The surface that the binder covers on this target, a DUF3077 domain-containing protein from Pseudomonas, is made of two helical stretches and the short loop between them. The binder is a nanobody of 122 residues. All structures and binding outcomes here are computed, and none is measured.

Target sequence: MNNDSPFIATVALEYPAPPAVQTILDSLGQVERGALAKRLNYLAKGHGDNSADFDWGVCVGYADMLFLTGRIDSYKQEALAKHAKELRSSR

Starting nanobody: QVQLQESGGGLVQAGGSLRLSCAVSGSISSFREVGWYRQAPGKQREFVASILNNGRTSYRDSVKGRFTISRDNAKNTVYLQMNSLKPEDTAVYYCNAVGKYPLVFYDSDRYWGQGTQVTVSS

Backbone model:
């Protein structure tokens, strides 16, 4: 693990995720992994005045951009979106 | 209308090989991704392999090293070379194509073939 990104790079996923979502996280650099983990954590537990729909939309936006930039295939895009929807529904 | 036609399925003994083809109507460059899923009786459809228009490939862990996905742009065809086949690879294999700009909420840019049966006997 590289320690050059002191805050966002240290963020770990706080809630269980399906294997496909873990694979996405493991495939990202430290900063990108921390950013995605942070957004999934916010969706799961809430953050400030954000609605659940807002947090859900941000996670879906991450999934879309990872797919559009060729970082993940559409199977992983859909797996991340499904997980985000499940977290949204639990909140 | 987008059409995907799978071929190359059949019956093969364990350890054997098959090559599946997915012919895509129109230009294959119209799609960001083409891939393969499979479904065995009584099970959910599962991801097998994909190839993106930038050449990046992805595989289900259980087929890595045995299956190879490839694309021939001139023939508008995607292939799945399946080596070292096992009885658990028995399934209907479906071609799947994804347009250039799919958002999670818009299924209209995702297309499926009718499937081709692969049966691996022991």
């Amino acid at each position: 693990m590289n320690n050059d990104s002191p805050f966002i790079a240290t963020v770990a996923l706080e809630y269980p995720a399906p294997p496909a979502v873990q694979t996405i996280l493991d495939s990202l650099g430290q900063v990108e992994r921390g950013a995605l983990a942070k957004r999934l954590n916010y969706l799961a537990k809430g953050h400030g005045d954000n609605s659940a729909d807002f947090d859900w939309g941000v996670c879906v936006g991450y999934a879309d951009m990872l797919f559009l930039t060729g970082r993940i295939d559409s199977y992983k895009q859909e797996a991340l979106a499904k997980h985000a929807k499940e977290l949204r529904s639990s909140r | 209308q987008v059409q995907l036609q799978e071929s190359g399925g059949g019956l093969v003994q364990a350890g054997g090989s098959l090559r599946l083809s997915c012919a895509v109507s129109g230009s294959i460059s119209s799609f960001r991704e083409v891939g393969w899923y499979r479904q065995a009786p009584g099970k959910q459809r599962e991801f097998v392999a994909s190839i993106l228009n930038n050449g990046r490939t992805s595989y289900r862990d259980s087929v890595k090293g045995r299956f190879t996905i490839s694309r021939d742009n001139a023939k508008n065809t995607v292939y799945l070379q399946m080596n070292s086949l096992k009885p658990e690879d028995t399934a209907v294999y479906y071609c799947n194509a994804v347009g250039k700009y799919p958002l999670v909420f818009y299924d209209s840019d995702r297309y499926w073939g009718q499937g081709t049966q692969v049966t691996v006997s022991s």

Residues are numbered sequentially along each chain, without an antibody numbering scheme. Every edit is on the binder, and each mutant is compared with the parent sequence, the best design up to that point. At the outset, the nanobody cannot be placed reliably on the target.

With R32E, in CDR1, predicted binding is unchanged. The position switches from positive to negative, but neither version settles on the target, so there are no contacts to compare. The parent sequence keeps R32.

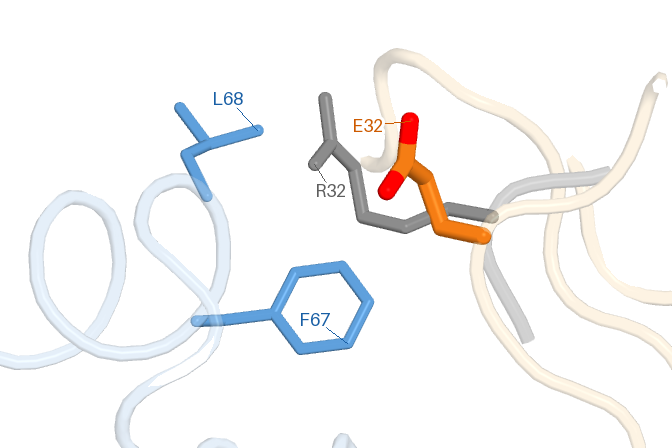
R32E near target F67 and L68, with the old side chain in gray, the new one in orange and target residues in blue. Throughout, dashed lines are the polar contacts of just the one model drawn; some don't hold up in repeat predictions, and the text doesn't count them.

With R56P, in CDR2, predicted binding is reduced. Proline removes a long, charged side chain and restricts the backbone. Either could matter, but the placement is uncertain before and after, and the edit is dropped.

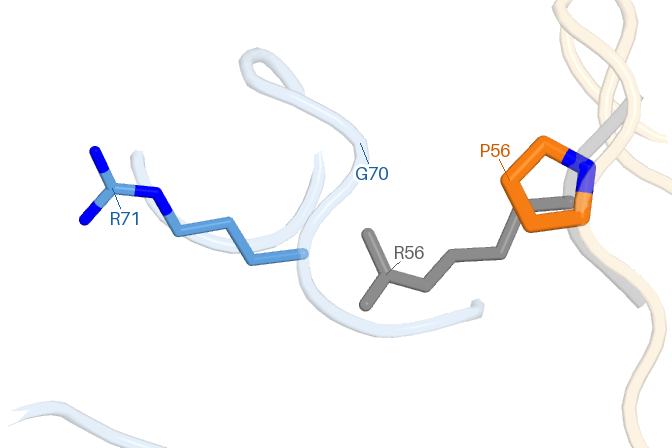
R56P, with target G70 and R71.

L52Y, also in CDR2, gives a poorer predicted binder. A larger aromatic side chain replaces leucine, and there is still no dependable binding geometry to explain the result. L52 stays.

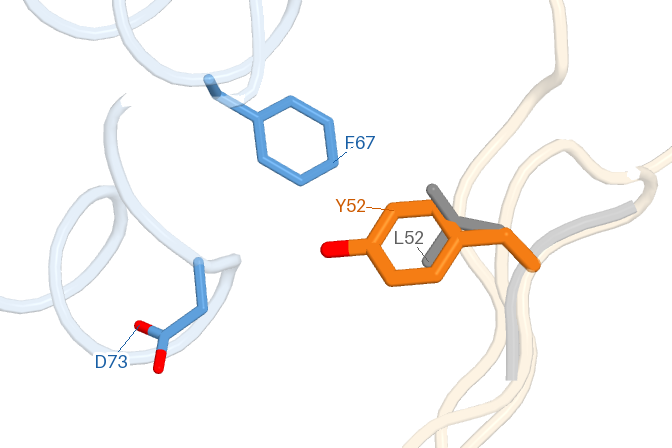
L52Y, with the old binder laid onto the new pose, near target F67 and D73.

With R32M, predicted affinity increases. The nanobody now takes up a defined position, with M32 resting against target F67 and L68. A flexible, uncharged side chain probably suits this hydrophobic pair better than arginine or glutamate. This mutant becomes the parent sequence.

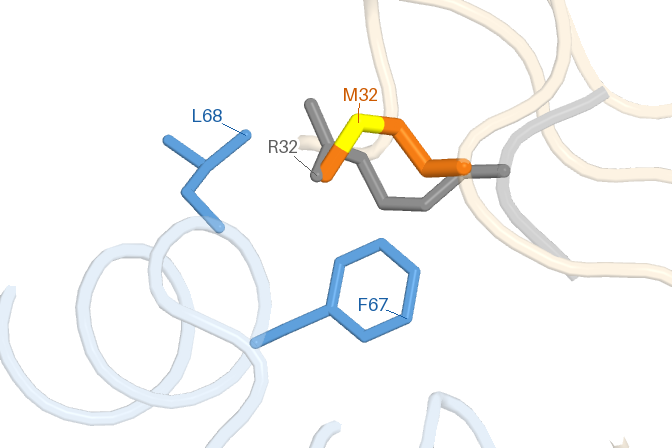
R32M, with target F67 and L68.

With S58N, in CDR2, predicted affinity decreases. S58 touches target D73 and hydrogen-bonds to it, whereas the asparagine mutant has no clear placement. Asparagine can also form hydrogen bonds, so the contacts do not show why it fares worse. Serine is retained.

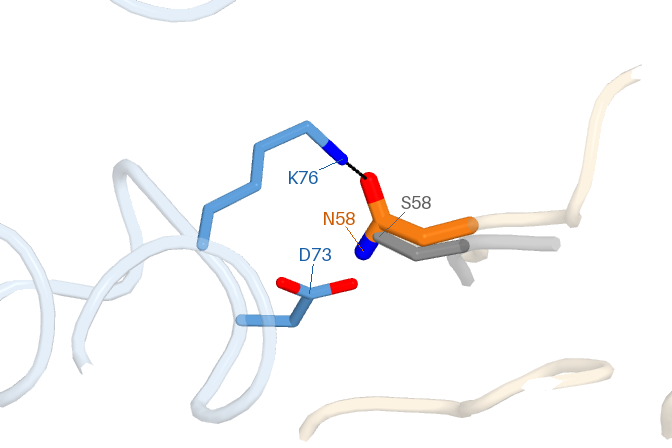
S58N, with target D73 and K76.

M32P makes a poorer predicted binder. Methionine's contact with target F67 and L68 gives way to an uncertain complex. Proline may lack the reach to meet them, or may distort CDR1, and the edit is discarded.

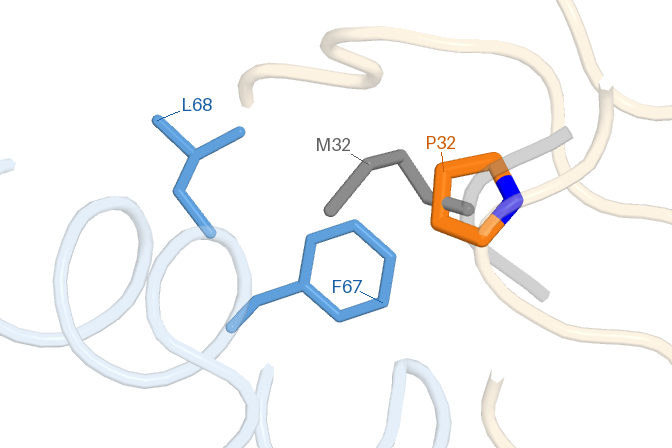
M32P, with target F67 and L68.

With F105G, in CDR3, predicted binding is unchanged. The phenylalanine lies against target W56 and V60, while glycine makes no lasting contact. Losing a whole ring at no apparent cost suggests that this hydrophobic contact contributes little here. The parent sequence keeps F105.

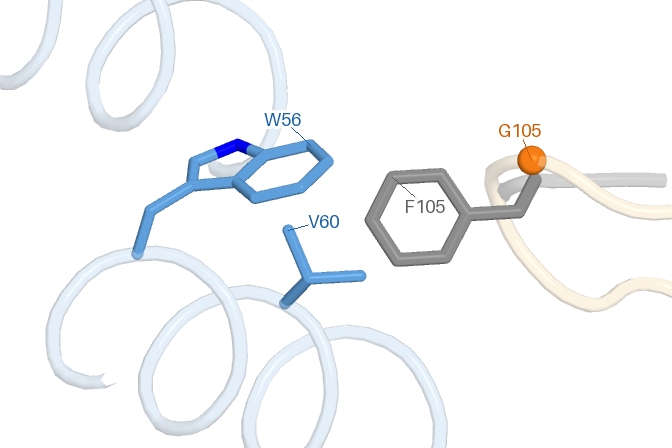
F105G, with target W56 and V60.

With V98G, also in CDR3, predicted binding is reduced. V98 sits against target F67, and without its side chain the nanobody no longer docks reliably. Valine may both cover the ring and steady the base of CDR3, which glycine would loosen. V98 stays.

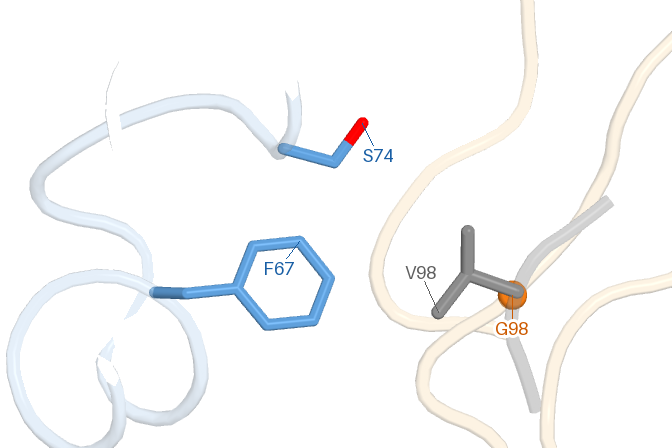
V98G, with target F67 and S74.

With R110M, in CDR3, predicted affinity decreases. R110 forms a salt bridge with target E78, and the methionine mutant lacks a well-defined position. Methionine keeps much of arginine's length without its charge, which points to the charge as the useful feature. The edit is dropped.

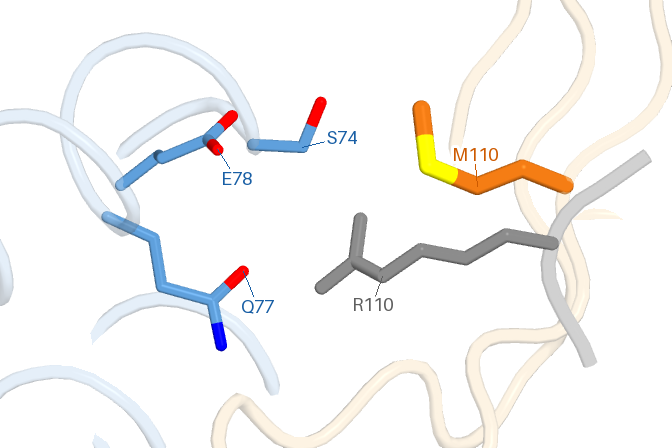
R110M, with target S74, Q77 and E78.

M32V yields a poorer predicted binder. The arrangement in which M32 meets target F67 and L68 is no longer convincing. Valine is hydrophobic but short and branched near the backbone, so hydrophobicity alone seems insufficient. Methionine remains in the parent sequence.

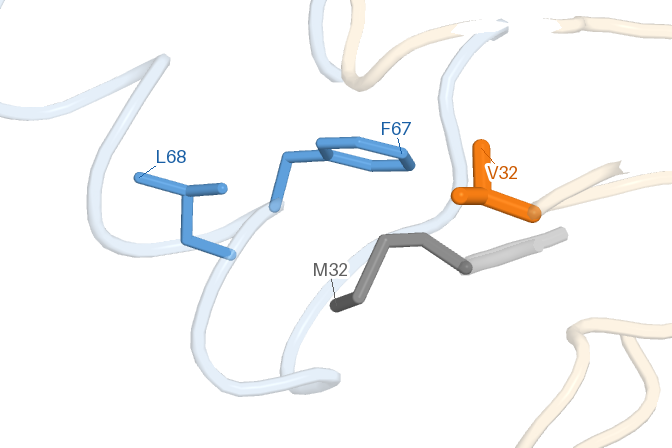
M32V, with target F67 and L68.

With R110N, predicted binding is sharply reduced. The salt bridge to target E78 is gone, and the placement becomes unreliable. Asparagine is polar, but probably too short, as well as uncharged, to stand in for arginine. R110 is kept.

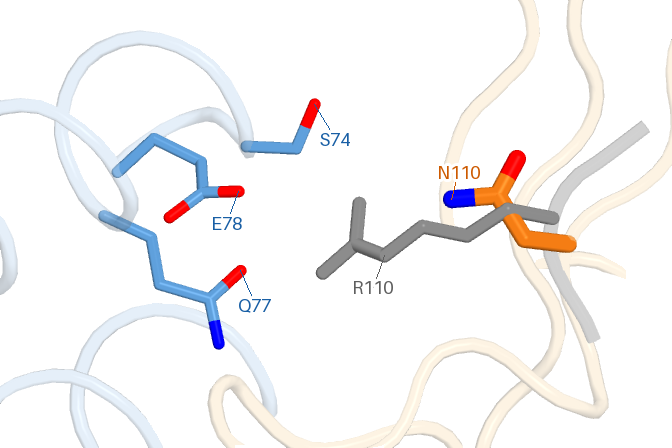
R110N, with target S74, Q77 and E78.

With E33D, in CDR1, predicted binding is improved. E33 presses against target F67, D73 and S74 and hydrogen-bonds to the side chain and backbone of S74. The shorter aspartate keeps those hydrogen bonds and gives up the close packing. It still lies near the negative D73, so the like-charge pairing persists.

Nearby, binder S50 gains a hydrogen bond and close contact with target D73 as binder S58 loses both. The shorter side chain may let this region fit together more comfortably. D33 joins M32 in the parent sequence.

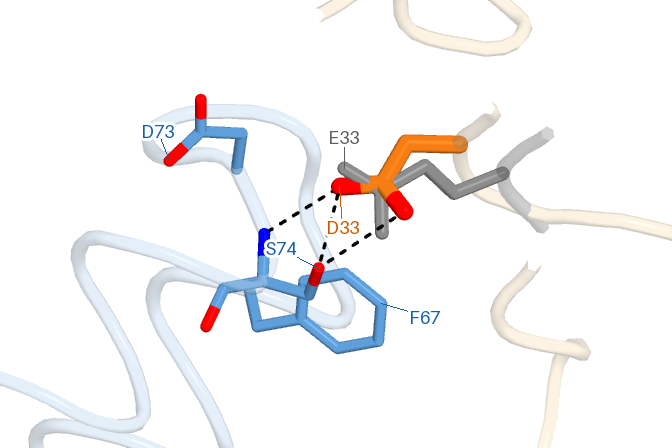
E33D, with target F67, D73 and S74.

With M32Q, predicted affinity increases. Methionine offers only nonpolar contact with target F67 and L68. Glutamine still leans on F67, and it hydrogen-bonds to the backbone of both residues. They lie near the end of a helix, where backbone carbonyls often have room for another partner. The series suggests that position 32 needs length without charge, and benefits from an amide tip. Q32 is carried forward.

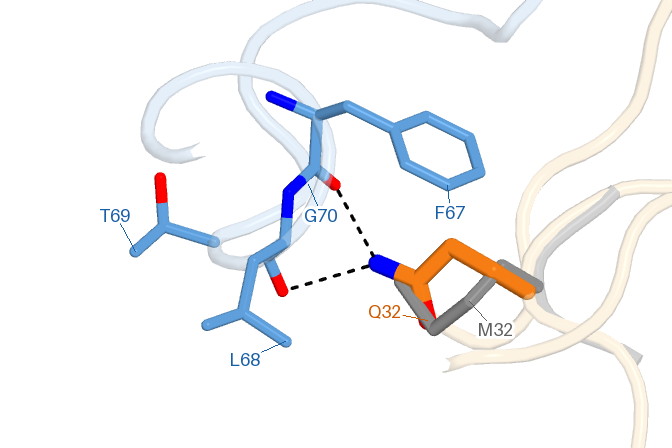
M32Q, with target F67, L68, T69 and G70.

R110L gives a much poorer predicted binder. In the parent sequence, R110 hydrogen-bonds to target Q77 and lies along E78, forming a salt bridge with it. Leucine holds no consistent contact with the target. Every neutral replacement tried here loses ground, which supports a need for the positive charge. Arginine stays.

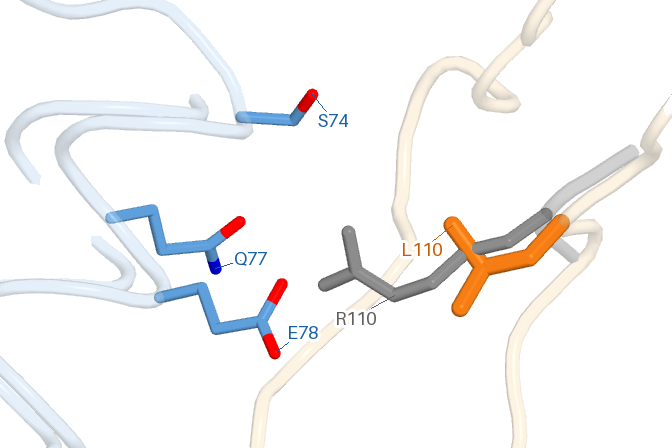
R110L, with target S74, Q77 and E78.

With L52M, predicted binding is unchanged. Leucine touches target G70 and D73 in the loop, and methionine extends this to I72. Elsewhere, binder S58 regains its hydrogen bond to D73, and binder D33 is no longer close to that like charge. Binder L103 gains contact with target Q77 and a backbone hydrogen bond to D64, while binder V104 loses contact with Q77 and A81. These shifts may offset one another, and L52 is retained.

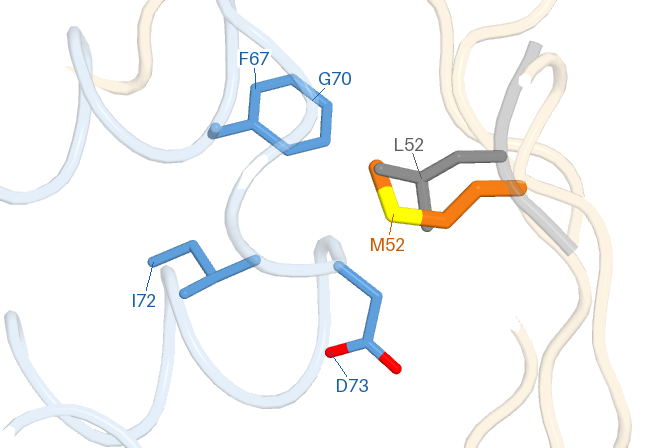
L52M, with target F67, G70, I72 and D73.

With S58E, predicted affinity is essentially unchanged. Serine's hydrogen bond to target K76 becomes a salt bridge, and the glutamate also lies against target D73. Having another acid so close may cancel the benefit of pairing with the lysine. The parent sequence keeps S58.

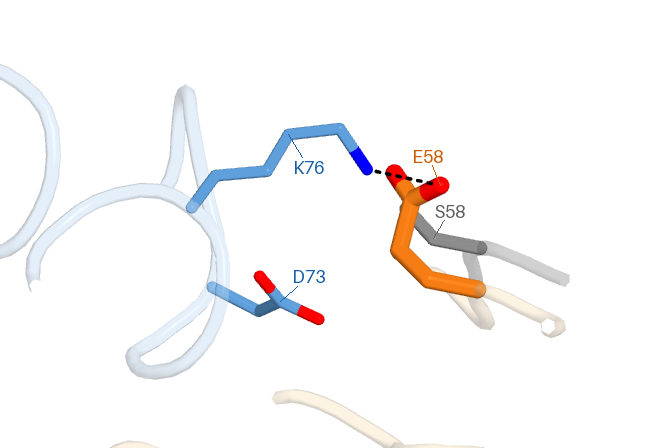
S58E, with target D73 and K76.

P102H, in CDR3, makes a better predicted binder. Proline contacts target D64, F67 and L68. Histidine keeps only the F67 contact among these, and its backbone hydrogen-bonds to target Q77. Unlike proline, it has a backbone NH to donate and allows the loop more freedom, either of which could help.

Binder L103 now reaches target D64 and binder F105 reaches G57, while binder R110 loses its hydrogen bond to Q77 and its packing against E78 but keeps the salt bridge. The gain may therefore come from a resettling of CDR3 as a whole. H102 is carried forward.

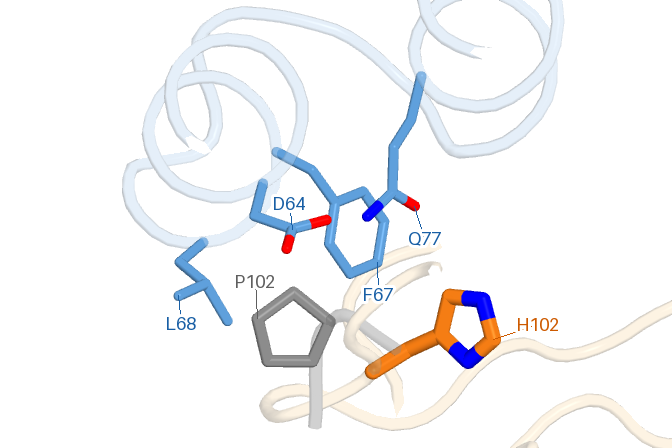
P102H, with target D64, F67, L68 and Q77.

The best design overall carries R32Q+E33D+P102H relative to the start. Its predicted binding is greatly improved, and its interface is modelled with confidence.

Final nanobody: QVQLQESGGGLVQAGGSLRLSCAVSGSISSFQDVGWYRQAPGKQREFVASILNNGRTSYRDSVKGRFTISRDNAKNTVYLQMNSLKPEDTAVYYCNAVGKYHLVFYDSDRYWGQGTQVTVSS

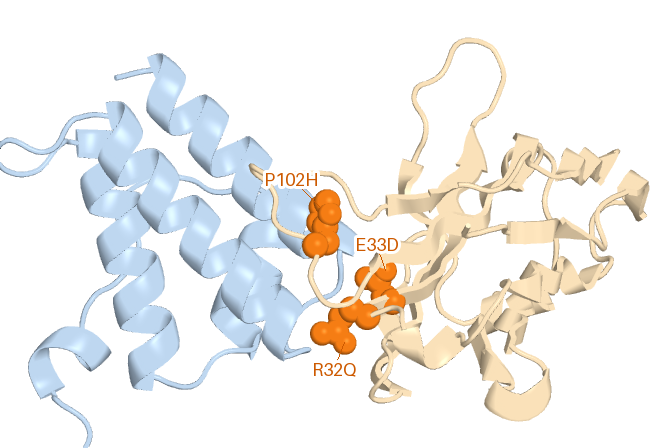
The final complex, with the target in pale blue, the binder in pale orange and the side chains that differ from the start as orange spheres.

On this target, the predictions favor a binder that surrounds F67 and makes well-matched polar contacts around it. Binder Q32, V98 and H102 all touch that ring. Position 32 does best with a long, neutral side chain that can hydrogen-bond to the target backbone at F67 and L68. Position 98 prefers valine to glycine, and position 102 prefers histidine to proline. At position 33, the shorter acid is favored for engaging target S74. Position 110 calls for arginine opposite target E78, and replacing it brings the largest predicted losses.

Around the target's loop, binder S50 hydrogen-bonds to D73, N54 and R56 to the backbone of G70 and R71, and S58 to K76, while L52 lies against G70 and D73. Framework residues Y37 and F47 of the binder meet target Y75. In CDR3, L103 covers target D64 and L68, and V104 covers V60, Q77 and A81 while its backbone bonds to D64. Of these binder residues, only L52, R56 and S58 are tested by edits. Binder F105 lies over target W56, G57 and V60, but appears dispensable in the earlier parent sequence where it is tested.

The predictions argue against charged or short side chains at binder position 32, neutral ones at 110, glycine at 98 and asparagine at 58. Tyrosine at 52 and proline at 56 are also disfavored, though both are judged before the nanobody has a defined placement. An added contact or salt bridge, as with L52M or S58E, does not by itself improve predicted binding.